Mutating a nanobody against a DUF427 domain-containing protein

Target, a DUF427 domain-containing protein: MTAGHRITVEKGTEHVRVVHGDQVLADTDRPLVLRETGLPVRYYIPAEDVRLDLLTPSDTHTYCPFKGTASYWSLPDAADLVWAYPDPKPEVAEIKDHLCFYEVEITD

Starting nanobody, numbered sequentially along the chain: QLQLVESGGGLVQAGGSMRLSCAASRNVAYVEIGWHRQAPGKQRELVAKIAYKTPDYADSVKGRFTISRDNTKNTVYLQMNSLKVEDTAVYYCAALPPGGYTPYWGQGTQVTVSS

The two are predicted to dock like this:
């Protein structure tokens, strides 16, 4: 257990939507809400609710000692705005098969 | 892979101005870009960062330094005005993609402020 660093993952009750330009990229009633020490709240969206056909895989990869290795996706005017952890560390295993966007809309 | 190249450092008199540039190898509109500095014998410290459209500054540089981004050139700038001798340091550009934890670092550029 790392001192002072905490991650929680909970099923969210929010309706989460992602729009870029005129295109809806993601729309879900089943977000996971990830809360992490010192970071903004993040919404992880089930892959089946994401328009992956509109996104381009990126060669960017980053490592988080708490979540694992992130893979990224891009749009032509917005590199690396979407990420996921294909093999998340056990403590956050729930985020497998979910994608996270830099910004989301929360609708009621 | 994302690469960062700093430029613009050098020698300047106290009270002067200097602009640093950080050129990225690809679009960084949604990547947090920051400038850090390390003076001799001190730890590296954050100077300024920009996440999307929102800049943030260390208290020691507020009102004197301005961070800005030109996404058409994939470049982030640090405009440094009213320079002081204590601003002397190696300045590093850092890029942190939104899912990342450890930033990508540039090579650093020396800034020396003479009295």
């Amino acid at each position: 257990m790392t001192a002072g660093h905490r991650i929680t993952v909970e099923k969210g009750t929010e309706h989460v939507r992602v729009v870029h330009g005129d295109q809806v990229l993601a729309d879900t009633d089943r977000p996971l809400v990830l809360r992490e020490t010192g970071l903004p709240v993040r919404y992880y969206i089930p892959a089946e609710d994401v328009r992956l056909d509109l996104l381009t895989p990126s060669d960017t990869h980053t490592y988080c000692p708490f979540k694992g290795t992130a893979s990224y996706w891009s749009l032509p005017d917005a590199a690396d705005l979407v990420w996921a952890y294909p093999d998340p560390k056990p403590e956050v295993a729930e985020i497998k098969d979910h994608l996270c966007f830099y910004e989301v809309e929360i609708t009621d | 892979q994302l690469q960062l190249v700093e430029s613009g450092g050098g020698l300047v008199q106290a009270g002067g101005s200097m602009r640093l540039s950080c050129a990225a190898s690809r679009n960084v509109a949604y990547v947090e870009i920051g400038w850090h500095r390390q003076a001799p014998g001190k730890q590296r410290e954050l100077v300024a960062k920009i996440a999307y459209k929102t800049p943030d500054y260390a208290d020691s540089v507020k009102g004197r330094f301005t961070i800005s981004r030109d996404n058409t050139k994939n470049t982030v700038y640090l405009q440094m005005n009213s320079l002081k001798v204590e601003d002397t340091a190696v300045y590093y550009c850092a890029a942190l993609p939104p899912g990342g934890y450890t930033p990508y670092w540039g090579q650093g550029t020396q800034v020396t402020v003479s009295s």

All structures here are computed rather than measured, as is every judgment that a mutation strengthens, weakens or preserves binding.

Design 1. What do R26N, Y52F and G99Y do to the starting nanobody?

Prediction: Computed binding goes down sharply. Originally, binder Arg26 forms a salt bridge with target Asp59, binder Tyr52 rests against target Tyr102, and the binder's Gly99 backbone hydrogen-bonds to target Tyr72 and Tyr85. The mutant cannot be placed reliably on the target, so a lost charge pair and crowding at position 99 are only possible explanations.

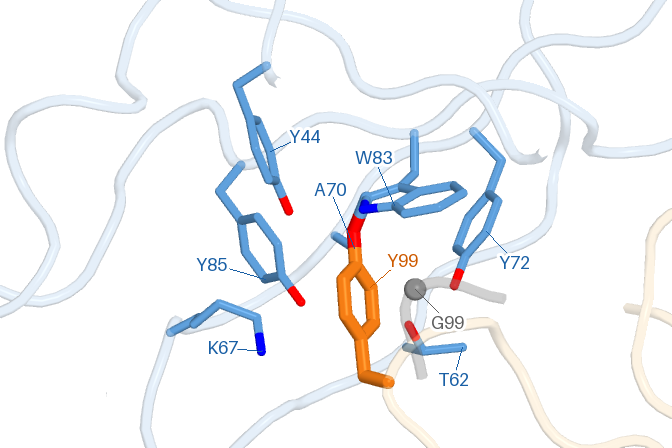
G99Y near target Tyr72, Trp83 and Tyr85, with the old side chain gray, the new one orange and target residues blue. The close-ups each come from a single predicted structure, whose polar contacts are dashed; the text goes by what most predictions agree on, which may be fewer bonds.

Design 2. How does the starting nanobody fare with Y52R alone?

Prediction: It is expected to be a stronger binder and becomes the current lead. In CDR2, arginine keeps the contact that tyrosine made with target Tyr102 and adds a salt bridge to target Glu103. A long side chain with a positive tip seems well suited to an aromatic ring beside an acid. In CDR3, a backbone hydrogen bond to target Tyr72 shifts from Gly99 to Pro98.

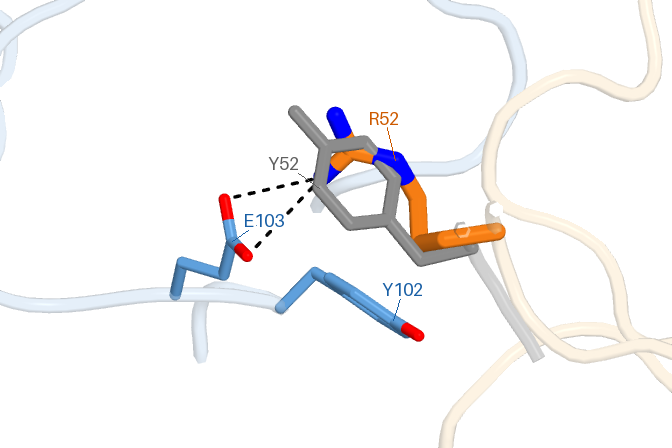
Y52R beside target Tyr102 and Glu103.

Design 3. What happens when the current lead takes Y101K?

Prediction: The calculation strongly disfavors it. Binder Tyr101, in CDR3, lies against target Cys64, Pro65 and Phe66, a largely nonpolar patch. A flexible, charged lysine is probably a poor substitute for the ring, though no dependable model of the mutant complex emerges.

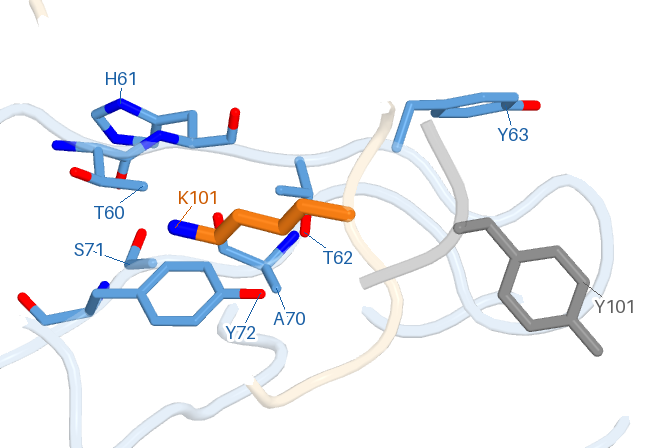
Y101K laid onto the earlier design's pose, near target Thr62, Tyr63 and Tyr72.

Design 4. What follows from combining Y30T, P98M and Y101F?

Prediction: This design is predicted to bind far worse. In the current lead, Tyr30 of CDR1 contacts target Ala78, Leu81 and Tyr102, while binder Pro98 sits against target Trp83 and Tyr102. Threonine offers less surface, methionine gives up proline's rigidity, and phenylalanine drops the hydroxyl at position 101. The new binding arrangement is uncertain, and no single mutation can be blamed.

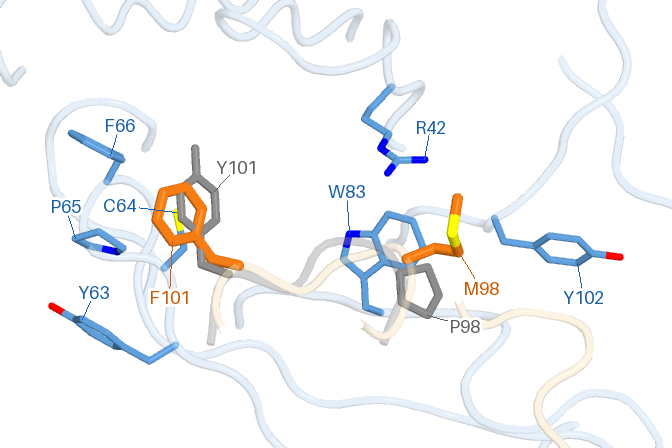
Y101F and P98M with target Pro65, Phe66, Trp83 and Tyr102.

Design 5. How do R52E, Y101L and T102L affect binding?

Prediction: A much weaker binder is expected, with no trustworthy placement on the target. Glutamate at position 52 would face target Glu103 with a like charge. The leucines remove the binder's Tyr101 ring and the Thr102 hydroxyl that hydrogen-bonds to the backbone of target Tyr63. Any of these could contribute.

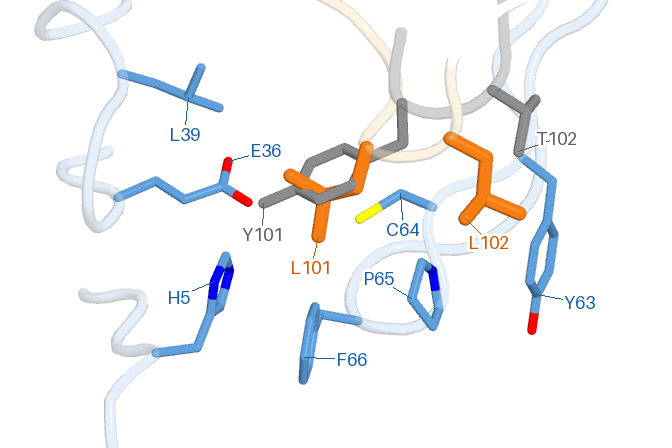
Y101L and T102L near target Tyr63, Cys64, Pro65 and Phe66.

Design 6. What about N27L, R52W and P98L?

Prediction: Computed binding falls steeply. Leucine cannot reproduce the side-chain hydrogen bond from binder Asn27 to the backbone of target Ala79, and tryptophan cannot form the salt bridge to target Glu103. Replacing Pro98 may also loosen CDR3. These are inferences from the old contacts, since the new complex is too uncertain to read.

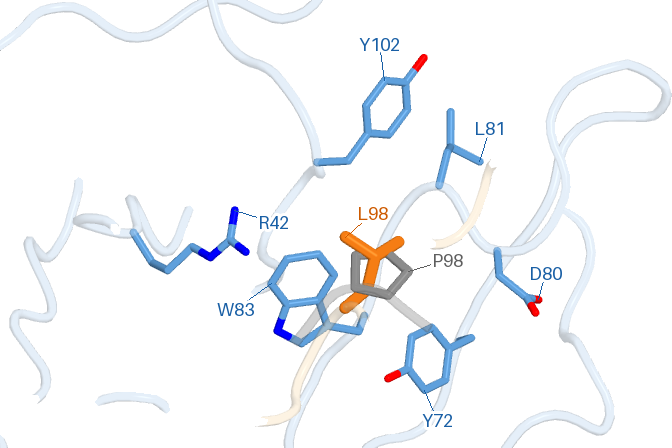
P98L among target Tyr72, Trp83 and Tyr102.

Design 7. Where do A51K, R52K and Y101D take the current lead?

Prediction: The combination is heavily disfavored by the calculation, which finds no convincing bound arrangement. Binder Ala51 only grazes target Tyr102, and lysine there adds bulk and charge, whereas R52K preserves an existing charge. Aspartate at position 101 looks ill suited to the target's nonpolar patch, but its effect is not isolated.

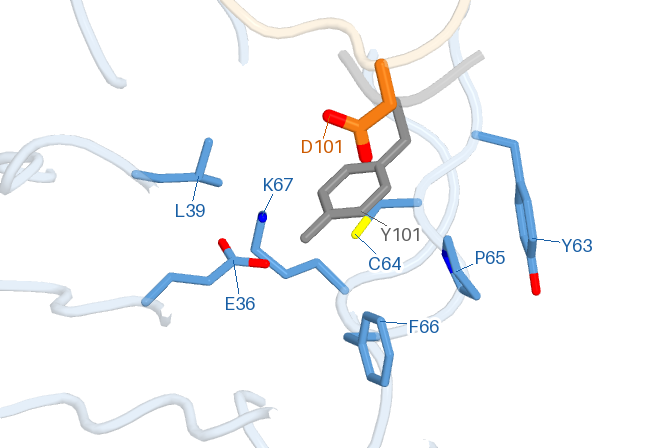
Y101D near target Cys64, Pro65 and Phe66.

Design 8. What does Y101T do by itself?

Prediction: The nanobody is predicted to bind much worse, and its position on the target is unresolved. Threonine is uncharged, so added charge cannot be the whole problem at this site. Together with Y101K, this suggests that target Cys64, Pro65 and Phe66 need the broad surface that tyrosine supplies.

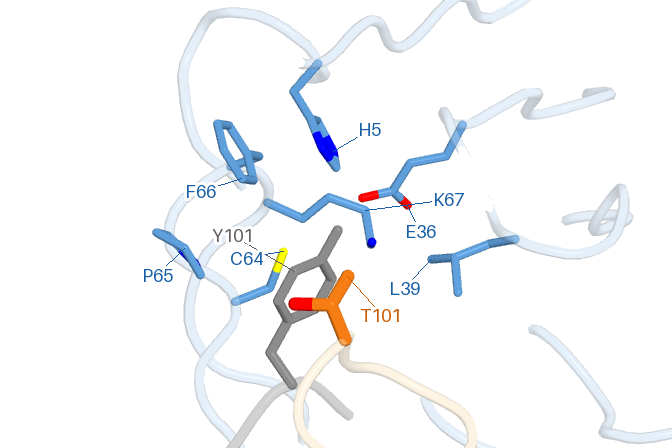
Y101T with target Cys64, Pro65 and Phe66.

Design 9. What is the effect of G99D in CDR3?

Prediction: Computed binding goes up, and G99D joins Y52R in the current lead. Glycine offered only a backbone hydrogen bond to target Tyr85. Aspartate forms salt bridges with target Arg42 and Lys67, hydrogen-bonds to Trp83 and Tyr85, and leans against Trp83. These gains apparently outweigh the nearby negative charge of target Glu36. Elsewhere, binder Asn27 gains a hydrogen bond to the backbone of target Asp77, while binder Gly100 loses its bond to target Tyr72.

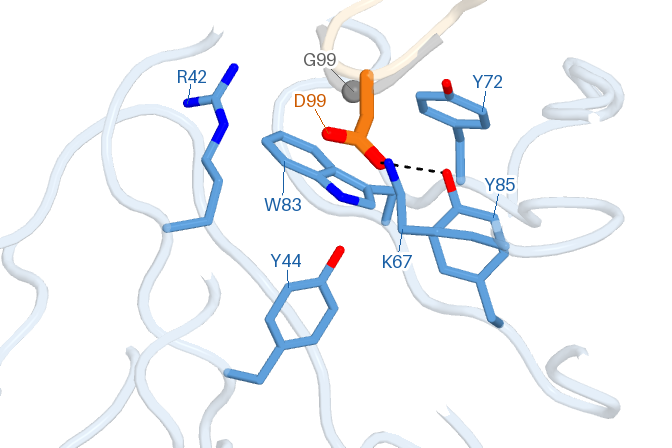
G99D among target Arg42, Lys67, Trp83 and Tyr85.

Design 10. How do V28T, A29D and A51I fare together?

Prediction: The calculation favors them, and all three enter the current lead. Isoleucine at CDR2 position 51 settles against target Tyr102, which alanine hardly reached. Binder positions 28 and 29 make no lasting target contact before or after, and the Asn27 bond to target Asp77 disappears. Better nonpolar packing is a plausible cause, but A51I is not tested alone.

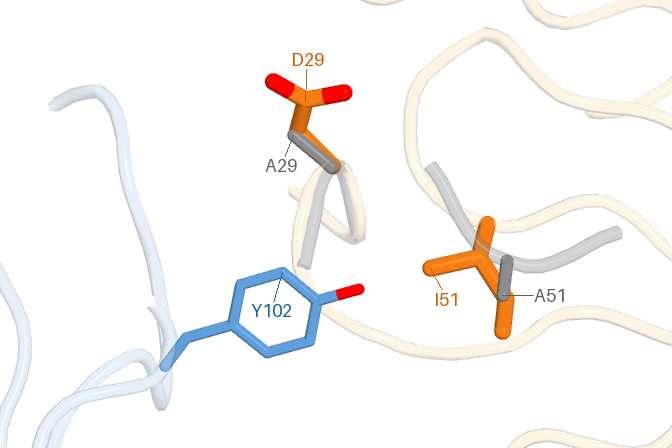
A51I and A29D, shown with target Tyr102.

Design 11. What comes of T54R, P97Y and T102D?

Prediction: Computed binding is about unchanged, so the current lead stays. In CDR3, Tyr97 keeps proline's contacts with target Thr60, Thr62 and Tyr72, and also touches and hydrogen-bonds to target Asp80. Binder Arg54 just reaches target Tyr102, and binder Asp102 loses threonine's faint contact with target Tyr63. The contacts do not explain why the additions bring no net gain.

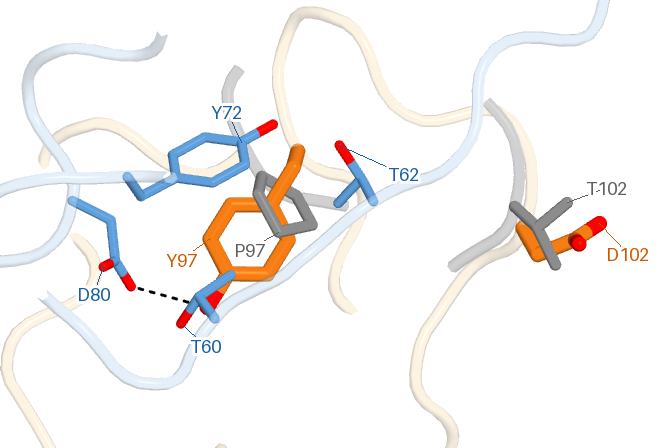
P97Y and T102D with target Thr60, Thr62, Tyr72 and Asp80.

Design 12. How does the current lead respond to D29A, V31L and D99G?

Prediction: It is expected to become a far weaker binder, with no reliable structure for the complex. Glycine gives up the salt bridges from binder Asp99 to target Arg42 and Lys67. In CDR1, Asp29 has no stable target contact and Val31 only brushes target Asp80, although changing either could alter the loop's shape.

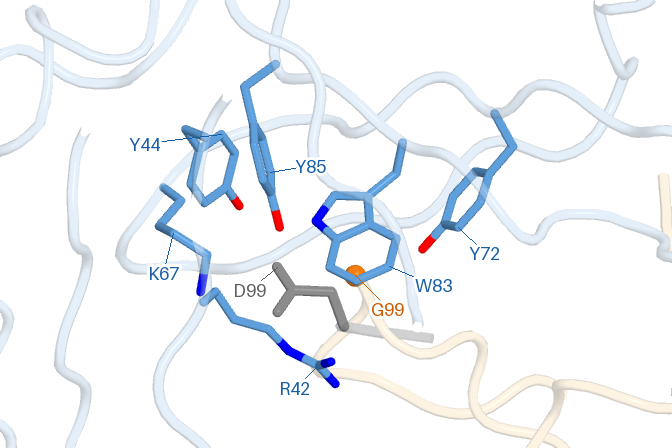
D99G near target Arg42, Lys67, Trp83 and Tyr85.

Design 13. What if the mutations are R52G, P97L and D99G?

Prediction: A large drop in computed binding follows. Binder Gly52 loses arginine's hold on target Tyr102 and Glu103, and neighboring Ile51 also loses contact with that tyrosine. Binder Leu97 trades target Thr60 for Asp80, while Gly99 replaces the aspartate's interactions with backbone hydrogen bonds to target Thr62, Tyr72 and Tyr85. The loss of CDR2 contacts is a likely contributor.

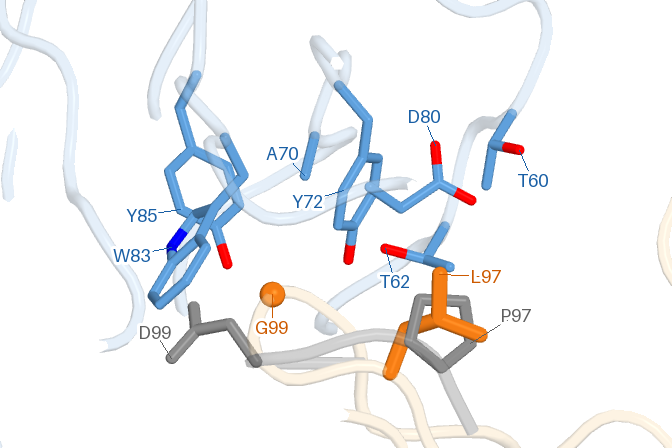
D99G and P97L with target Thr62, Tyr72, Asp80 and Tyr85.

Design 14. What results from N27Q, R52K and Y101T?

Prediction: The design is strongly disfavored by the calculation. Binder Gln27 skims target residues 77 to 79, as asparagine did. Binder Lys52 keeps the salt bridge to target Glu103 but no longer lies against Tyr102. Binder Thr101 hydrogen-bonds to the backbone of target Tyr63 but loses contact with Pro65. Lost packing probably matters, consistent with the result for Y101T alone.

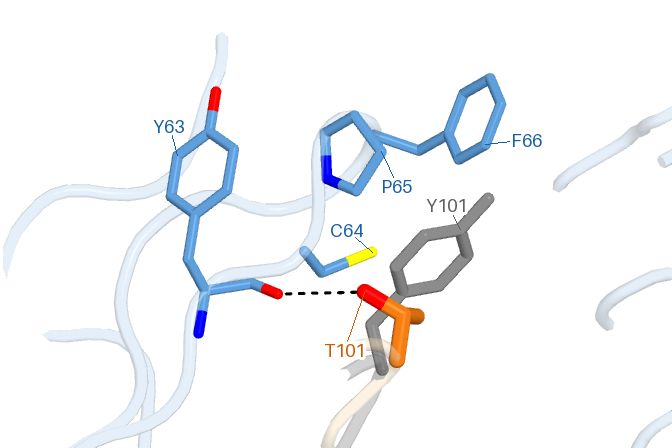
Y101T beside target Tyr63, Cys64, Pro65 and Phe66.

Design 15. How do Y30F, D99W and Y101I turn out?

Prediction: They give a nanobody predicted to bind far worse. Binder position 30 loses its hydroxyl, a bulky tryptophan replaces the aspartate paired with target Arg42 and Lys67, and isoleucine replaces the ring against target Pro65. The mutant has no credible bound model, and the effects cannot be separated.

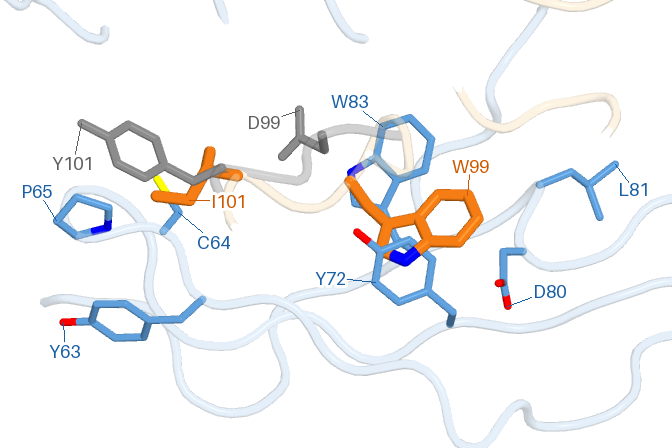
D99W and Y101I laid onto the earlier design's pose, near target Pro65, Tyr72 and Trp83.

Design 16. What does N27D do in CDR1?

Prediction: Computed binding goes down. Asparagine only skirted target residues 77 to 79, whereas aspartate contacts Ala79 and hydrogen-bonds to its backbone, so the local contacts do not explain the decline. Binder Ile51 does lose its contact with target Tyr102, and a negative charge may be unwelcome beside a target loop carrying Asp77 and Asp80.

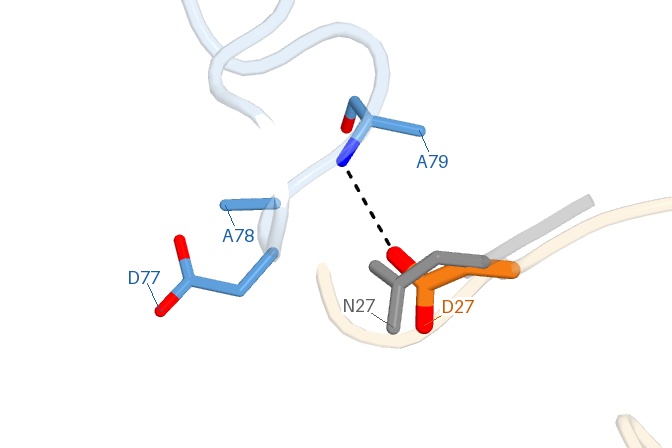
N27D beside target Asp77, Ala78 and Ala79.

Design 17. What happens with P97Y, D99G and T102D?

Prediction: This design is predicted to bind better and becomes the current lead. Binder Tyr97 retains contact with target Thr60, Thr62 and Tyr72 and adds Asp80, while binder Asp102 has no steady partner. The Asp99 salt bridges vanish, but the CDR3 backbone now hydrogen-bonds through Gly99 to target Thr62, Tyr72 and Tyr85, through Gly100 to target Thr62, and through Tyr101 to the backbone of target Tyr63. Binder Gln1 and Pro98 lose contacts with target Asp59 and Tyr102, respectively.

P97Y and T102D brought no computed gain alongside Arg54 and Asp99, and D99G appeared earlier in disfavored combinations. The mutations may therefore depend on one another, with glycine letting this version of the loop fit more closely.

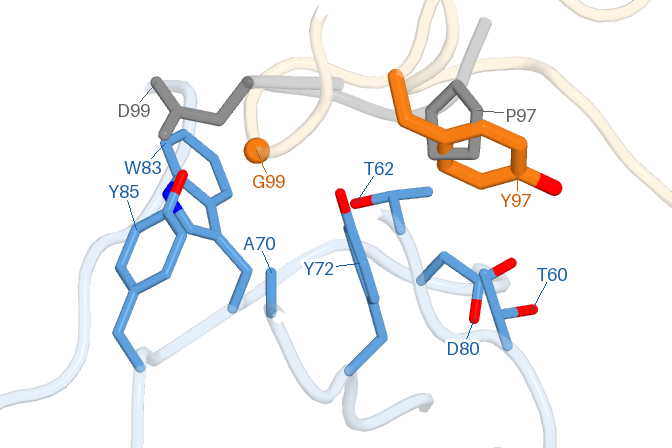
D99G and P97Y with target Thr62, Tyr72, Asp80 and Tyr85.

Design 17 is the best overall and is predicted to bind far better than the starting nanobody. It carries V28T, A29D, A51I, Y52R, P97Y and T102D, with position 99 back to glycine.

Final sequence: QLQLVESGGGLVQAGGSMRLSCAASRNTDYVEIGWHRQAPGKQRELVAKIIRKTPDYADSVKGRFTISRDNTKNTVYLQMNSLKVEDTAVYYCAALYPGGYDPYWGQGTQVTVSS

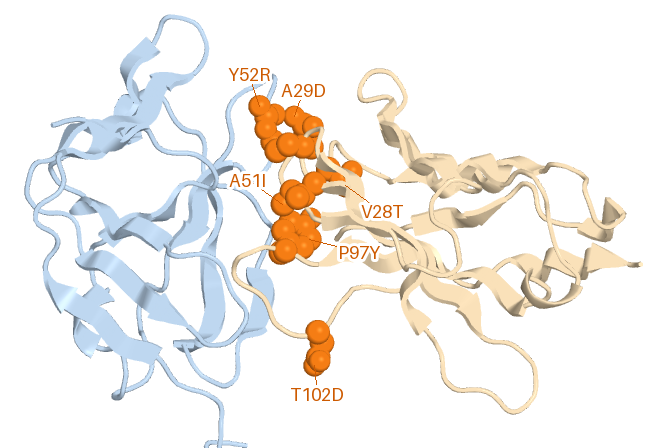
The whole final complex, with the target pale blue, the binder pale orange and side chains that differ from the start as orange spheres.

The predictions favor a binder whose CDR3 combines ring packing with backbone hydrogen bonds. In the best design, Tyr97 covers target Thr60, Thr62, Tyr72 and Asp80, binder Pro98 meets target Trp83, and binder Tyr101 lies against target Pro65 and Phe66. Position 99 appears to depend on context: aspartate is favored alongside Pro97 and Thr102, while glycine serves well with Tyr97 and Asp102.

In CDR2, the predictions favor arginine at 52, which engages both target Tyr102 and Glu103, with a nonpolar isoleucine at 51 beside it. The best design also retains binder Arg26 paired with target Asp59, binder Tyr30 against target Ala78, Leu81 and Tyr102, and binder Tyr104 bonded to the backbone of target His61, though none of these three is tested alone.

The clearest things to avoid, by calculation, are lysine or threonine at binder position 101 and aspartate at 27. Every design that replaces binder Tyr101, Arg52, Pro98 or Tyr30 is predicted to bind far worse, although for the last three the evidence comes only from combined mutations.